Editing a minibinder against a bacterial methyltransferase DNA-binding domain

The starting design is a 72-residue minibinder that rests its second helix, the following loop and the beginning of its third helix against the target, a bacterial methylated-DNA-[protein]-cysteine S-methyltransferase DNA binding domain-containing protein. Every structure and binding outcome here comes from computation, and none from experiment.

Target sequence: MGINNLFEKVYRVVKNIPKGKVASYGQIAKLARVRGLSKRKITPRMVGIALHKNPDPENIPCHRVVNKDGRIAENYAFGGWKKQKKKLLVEGVKFIDEMHVDLEKFFWKPRP

Starting design: QNFVFSEKQLEIFREAIEVAKEQGGDQAFALYMSYLDEEDEDFLPADMSHEALEEQIQIFLEMLEQAEEILQ

Folding the sequences together gives this model.
Amino acid sequence: MGINNLFEKVYRVVKNIPKGKVASYGQIAKLARVRGLSKRKITPRMVGIALHKNPDPENIPCHRVVNKDGRIAENYAFGGWKKQKKKLLVEGVKFIDEMHVDLEKFFWKPRP
Amino acid sequence: QNFVFSEKQLEIFREAIEVAKEQGGDQAFALYMSYLDEEDEDFLPADMSHEALEEQIQIFLEMLEQAEEILQ
């Protein structure tokens, strides 16, 4: 059995974001906390690095991750912010302005 | 003689060196950033271009190499 790394724990959580929902970097960080791997908690910036390095964007839906205000990533790694927005719109996610998802309706609320 | 590291920096680099050997340089960089990042909800690396992020990773890896020589 291979060693579970920080990025794999992030990807595991991101795979669970349902189509038509979004999660924040902070939410993913909290859910992906790695017991005993380091002295520090996983941070939203660490999640951002992991998602930028996503090896399989077809099966790891990093386009569903936005910041705490619902803002999509200007430099989204797989085609820029316009591509991330297109993917979300196709999934039925709606925006309150050009860059921000309507979090009131589309924020993911995972079960325990 | 290029860098002078504090005791706390050396502790971080010891851990980062082990992560780099076990999981790779990208993982070590993410760990290092977690020790420096005090703004939890910002996704600054995701706002950087791919090229800019790779450049920062390479700078970090050169620092790590020098720290490893010091720690030997």

The binder's Phe29, Ala30 and Met33 cover a hydrophobic patch formed by target Phe7, Met46 and Ile49. Around it, binder Asp26 and Glu54 pair with target Lys53, and binder Asp37 pairs with target Arg45. The binder's loop runs past target Tyr25, Lys68 and Asn75. Each design below is built on and compared with the baseline, meaning the best design so far.

M33Y+E39D leaves predicted affinity about where it was. In helix 2, Met33 lies against target Arg45 and Ile49, while the tyrosine keeps only Ile49. Binder position 39 has no lasting contact with either side chain. A salt bridge from binder Asp42 to target Lys68 and a backbone hydrogen bond from binder Asp37 to target Arg45 appear without a net benefit, so the baseline stays.

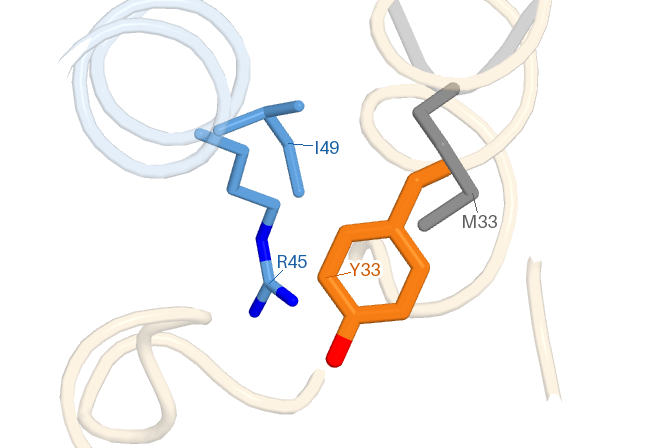
M33Y beside target Arg45 and Ile49, with the old side chain in gray, the new one in orange and target residues in blue. These views use one predicted model apiece and draw its polar contacts as dashes; the text follows the consensus of the predictions, so the two can differ.

S34D is computed to be unfavorable. Ser34, on helix 2, sits against target Thr43, and with aspartate there the binder can no longer be placed reliably. There are thus no new contacts to interpret, but a charged group may be harder to accommodate than a small hydroxyl so near the hydrophobic patch.

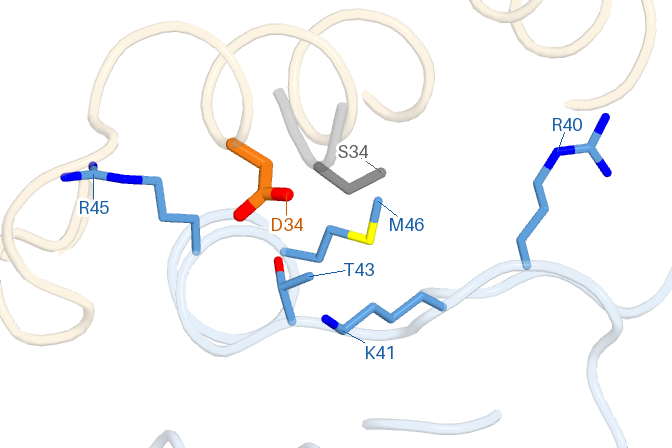
S34D with target Arg40, Thr43, Arg45 and Met46.

With M33I, the predicted effect is neutral. Isoleucine touches target Arg45 and Ile49 just as methionine does, while a few loop contacts rearrange. Together with the tyrosine result, this suggests that position 33 accepts several hydrophobic shapes that reach target Ile49. The baseline keeps methionine.

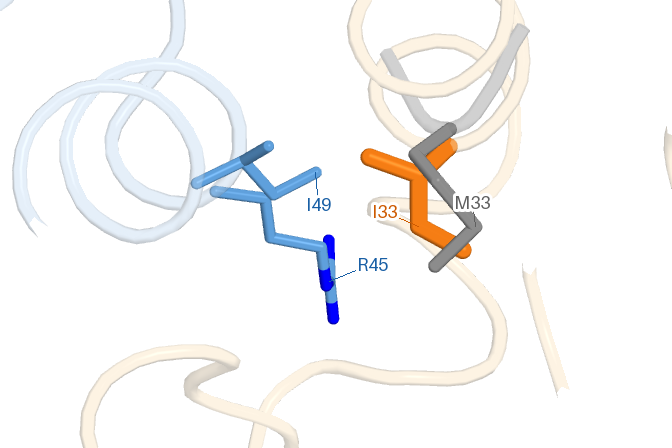
M33I next to target Arg45 and Ile49.

Predicted affinity decreases with L31R+E39W. In the baseline, Leu31 only grazes target Met46 and Glu39 has no stable partner. The edited binder has no dependable pose. An arginine could be unwelcome near this basic stretch of the target, but the loss cannot be assigned to either edit.

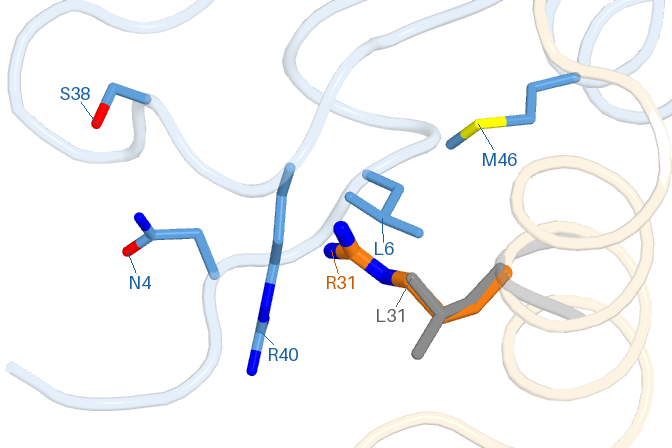
L31R among target Leu6, Ser38, Arg40 and Met46.

For A30D, the predicted effect is strongly negative. Ala30 points from helix 2 into target Phe7, Met46 and Ile49, and no convincing arrangement emerges for the aspartate variant. The likely reason is that a larger, charged side chain would have to shed its water in a snug hydrophobic site.

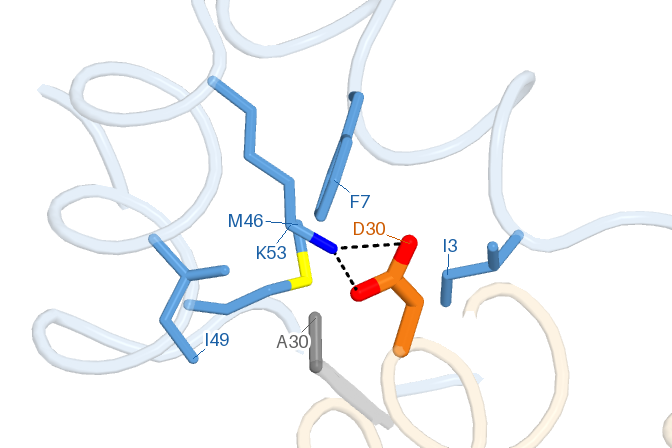
A30D with target Phe7, Met46, Ile49 and Lys53.

D42P+E54L gives lower predicted affinity. Loop residue Asp42 only brushes target Arg45, whereas Glu54 in helix 3 forms a salt bridge with target Lys53. The variant's placement is uncertain. Leucine cannot form that salt bridge and proline restricts the loop backbone, so either edit could be responsible.

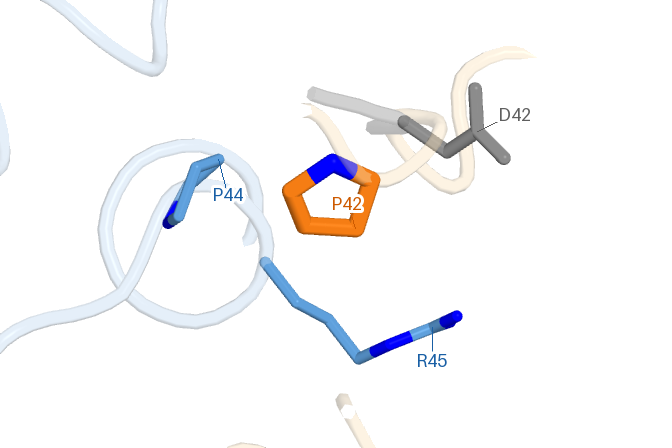
D42P near target Pro44 and Arg45.

S34D+F43K is computed to be unfavorable. The original residues rest on target Thr43 and Tyr25 respectively, and the variant has no trustworthy pose to compare with them. Since S34D alone already lowers predicted affinity, this design says little about lysine at loop position 43.

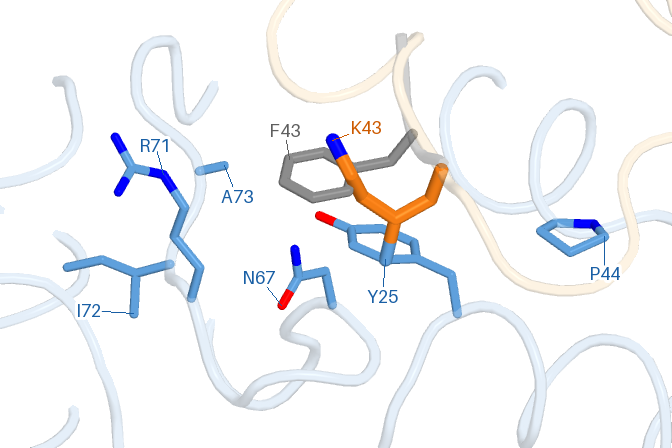
F43K with target Tyr25, Pro44, Asn67 and Arg71.

F43M makes no appreciable difference to predicted affinity. The ring's contact with target Tyr25 gives way to a hydrogen bond from the backbone of Met43 to target Arg45. Binder Ala46 now touches that tyrosine, so the loop may be compensating by rearranging. The edit is not kept.

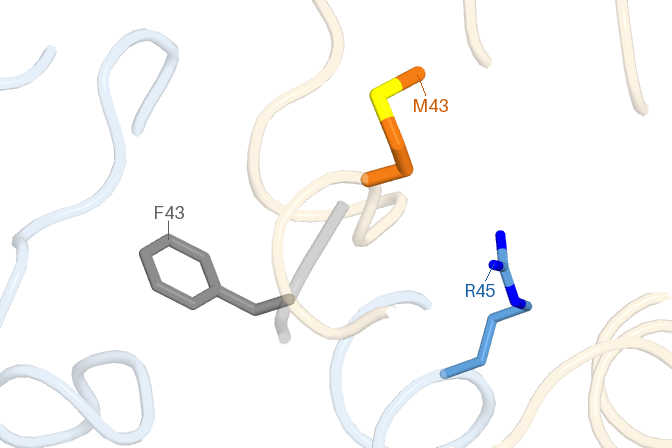
F43M and target Arg45, with the old binder laid onto the new pose.

E41D is computed to be neutral. Glu41 reaches from the loop to target Lys68, a contact the shorter aspartate does not hold. Binder Ala46 replaces Phe43 against target Tyr25, and binder Asp47 and Met48 gain hydrogen bonds to target Glu74 and His52 respectively. These exchanges appear to balance out.

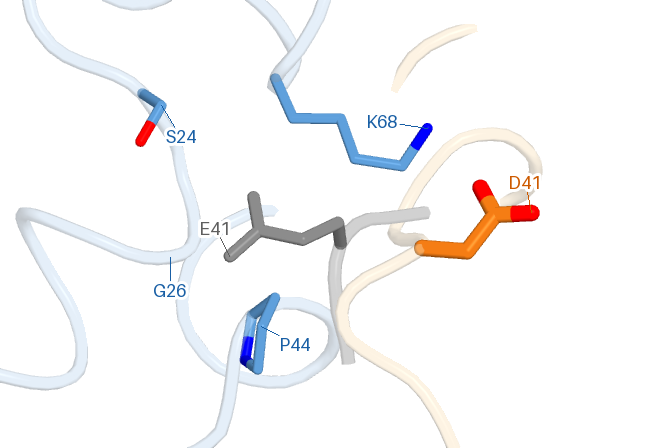
E41D with target Ser24, Gly26, Pro44 and Lys68.

After E15I, predicted affinity is essentially unchanged. Neither side chain at this helix 1 position makes a persistent contact in this pose. The loop's contacts with target Lys68 and Tyr25 also drop away, which suggests that they contribute little here.

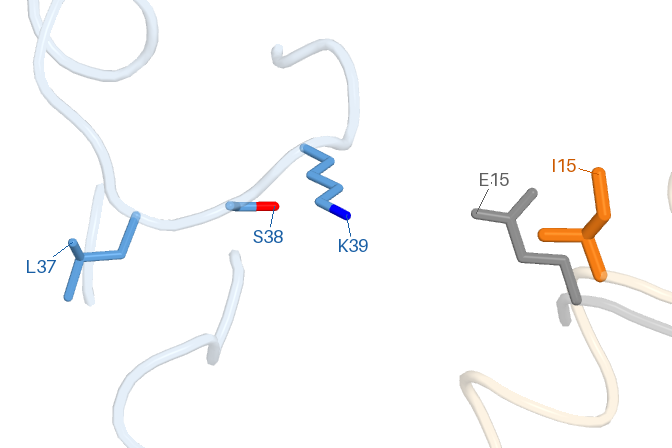
E15I with target Leu37, Ser38 and Lys39.

The predicted effect of E41D+D42V is negligible. The binder gives up the contact of Glu41 with target Lys68 and the faint one of Asp42 with target Arg45, and neither replacement finds a partner. The loop rearranges as it does with E41D alone, so valine seems to add little. The starting design is still the baseline.

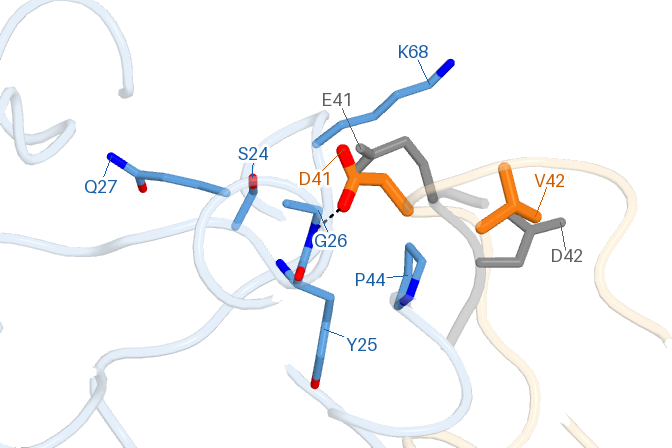
E41D+D42V with target Tyr25, Gln27, Pro44 and Lys68.

With L44D, predicted affinity increases greatly. Leu44 lies against target Arg45, but the aspartate engages a different site, hydrogen bonding with target Asn67 and forming a salt bridge with target Arg71. The pose shifts as well: binder Pro45 settles against target Tyr25 and Pro44, and binder Asp37 gains a hydrogen bond to target Thr43, while binder Glu41 and Phe43 leave their former partners.

An amide and an arginine are well suited to receive a carboxylate, and these directional interactions probably anchor the loop better than leucine does. This design becomes the baseline.

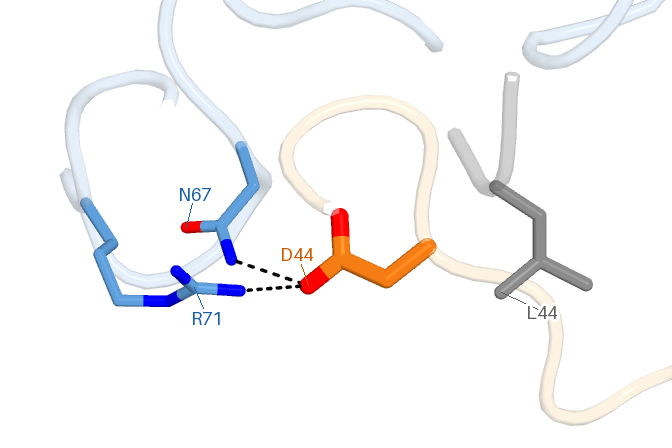
L44D with target Asn67 and Arg71, the old binder being laid onto the new pose.

S34D+L36A is computed to be highly unfavorable. In the new baseline, Ser34 touches target Met46. Aspartate keeps that contact and adds a salt bridge to target Arg40, but binder Asp37 loses its hydrogen bond to target Thr43. Position 36 has no regular target contact before or after. The cost of putting a charge beside methionine may outweigh the new pairing, in line with the earlier S34D result, although L36A could also matter through the binder's own fold.

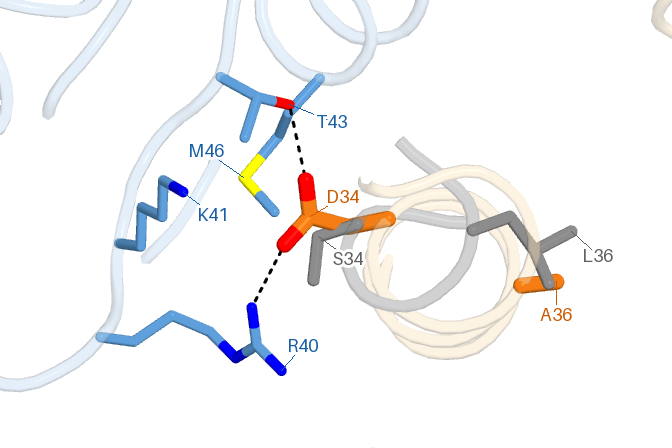
S34D+L36A with target Arg40, Lys41, Thr43 and Met46.

Predicted affinity is higher with L31V+H50S. Leucine and valine at position 31 both lean on target Arg40. At the start of helix 3, His50 makes only marginal contact with target His52 in this baseline, whereas serine hydrogen bonds to it through both backbone and side chain. Binder Ser49 also comes against target Asn75. The contacts point to the small serine allowing a closer fit, but neither edit is tested alone. Both join L44D in the baseline.

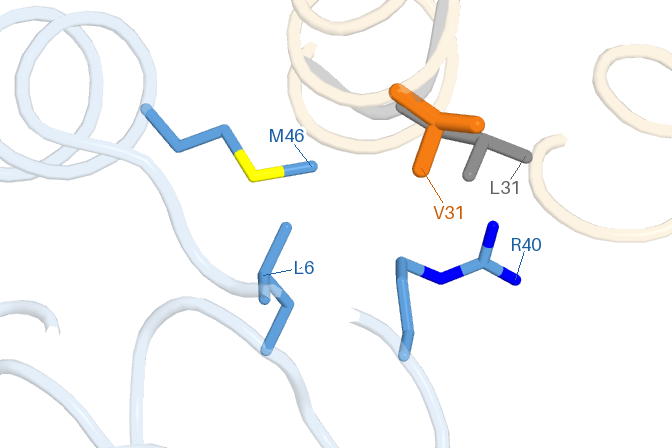
L31V beside target Leu6, Arg40 and Met46.

V31Y+L53I has a negative predicted effect. The edited positions keep their partners, target Arg40 for residue 31 and target Ile49 and His52 for residue 53. Binder Ser34 and Tyr35 also gain contact with target Arg40. However, binder Ala30 loses target Ile49, and binder Gln23 loses its hydrogen bond to the backbone of target Leu6. One or both edits may alter how the helices sit, trading central packing for contact at the edge.

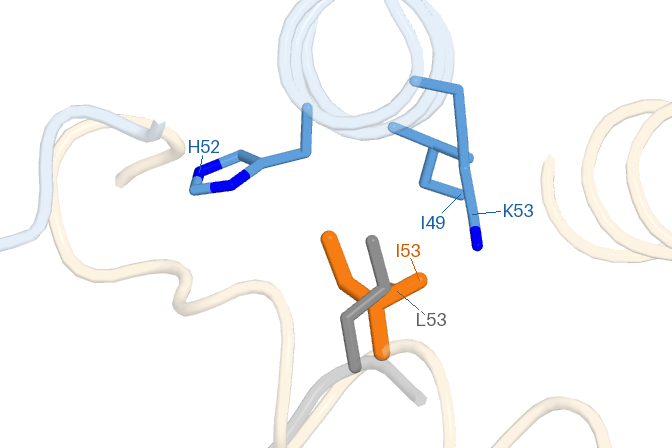
L53I with target Ile49, His52 and Lys53.

Predicted affinity decreases sharply with F43D. In this baseline, Phe43 lies along target Arg45, while the aspartate merely skims target Lys68. The salt bridges from binder Asp40 to target Arg45 and from binder Asp44 to target Arg71 both disappear, and new contacts elsewhere do not make up for the change. Methionine is tolerated here in the starting design, so a large nonpolar side chain may be what helps position this already acidic loop.

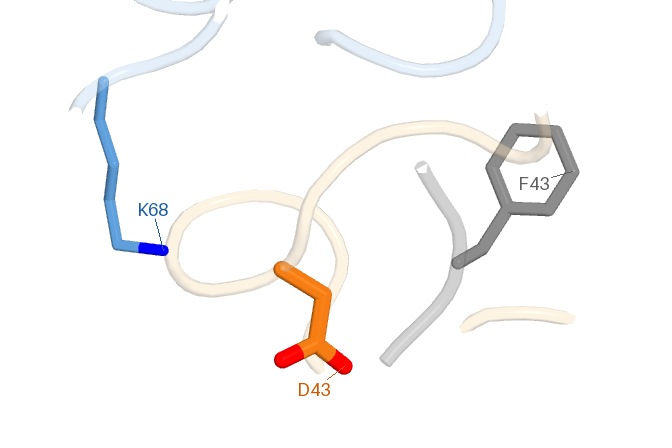
F43D and target Lys68, with the old binder superimposed on the new pose.

S49A leaves predicted affinity roughly level. Alanine touches target Asn75 as serine does, so the hydroxyl at this loop position seems dispensable. The backbone hydrogen bond from binder Ser50 to target His52 is lost at no evident cost, a caution against crediting that bond alone for the earlier gain. The baseline retains Ser49.

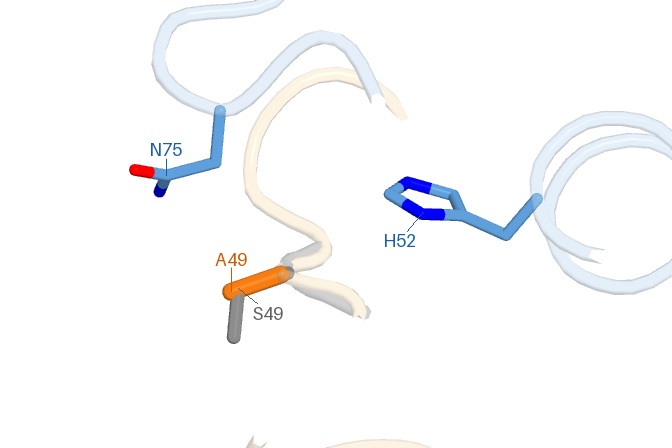
S49A near target His52 and Asn75.

V31D+D47Y is computed to be unfavorable. Asp31 keeps valine's contact with target Arg40 and adds a salt bridge. In the loop, Asp47 pairs with target Arg71 but sits near the like charge of target Glu74, whereas tyrosine touches both and hydrogen bonds to the arginine. Although these changes look reasonable locally, binder Asp44 also loses its salt bridge to target Arg71, and binder Gln23 loses its hydrogen bond to target Leu6. Leaving that arginine without its acidic partners may explain the result, but the two edits cannot be separated.

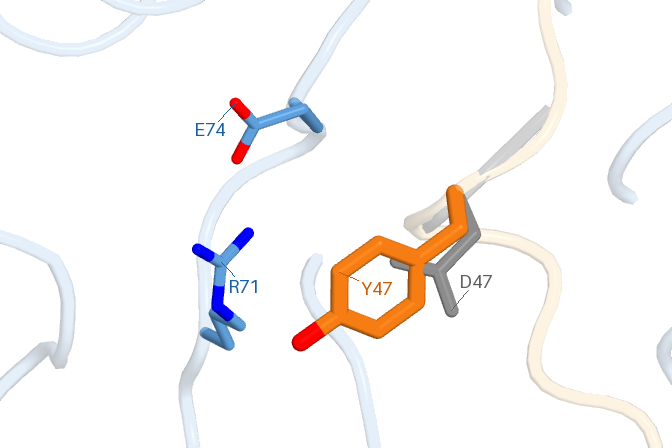
D47Y with target Arg71 and Glu74.

The best design overall is L31V+L44D+H50S. Its interface is confidently modelled, and its predicted affinity is much higher than that of the starting design.

Final design: QNFVFSEKQLEIFREAIEVAKEQGGDQAFAVYMSYLDEEDEDFDPADMSSEALEEQIQIFLEMLEQAEEILQ

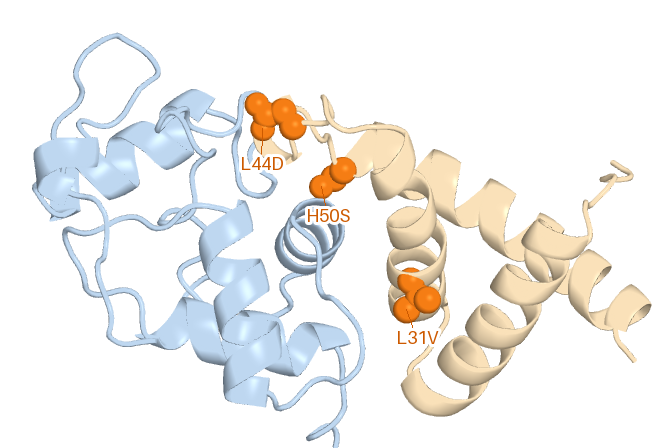
The whole final complex, with the target in pale blue, the binder in pale orange and the side chains that differ from the start as orange spheres.

The predictions favor a binder that covers target Phe7, Met46 and Ile49 with an uncharged helical surface. That means a small residue such as alanine at position 30, a hydrophobic one at 33, where methionine and isoleucine do equally well, and serine over aspartate at 34. Binder Phe29, Met48 and Leu53 complete the packing around target Ile49. Acidic residues surround this center in the final model, with binder Asp26 and Glu54 meeting target Lys53, binder Asp37 and Asp40 meeting target Arg45, and binder Glu15 meeting target Arg40.

The clearest predicted gain comes from aspartate at binder position 44, facing target Asn67 and Arg71, and it is best accompanied by a large nonpolar residue at 43. Valine at 31 and serine at 50 are favored as a pair, with the serine bonding to target His52. Position 49 tolerates alanine, and positions 41 and 42 accept aspartate and valine in the starting design.

The predictions argue against aspartate at binder positions 30, 34 and 43, and against changes that pull binder Asp44 away from target Arg71. Although this face of the target is rich in arginine and lysine, an added negative charge appears to help only where polar partners can receive it without disturbing the neighboring packing.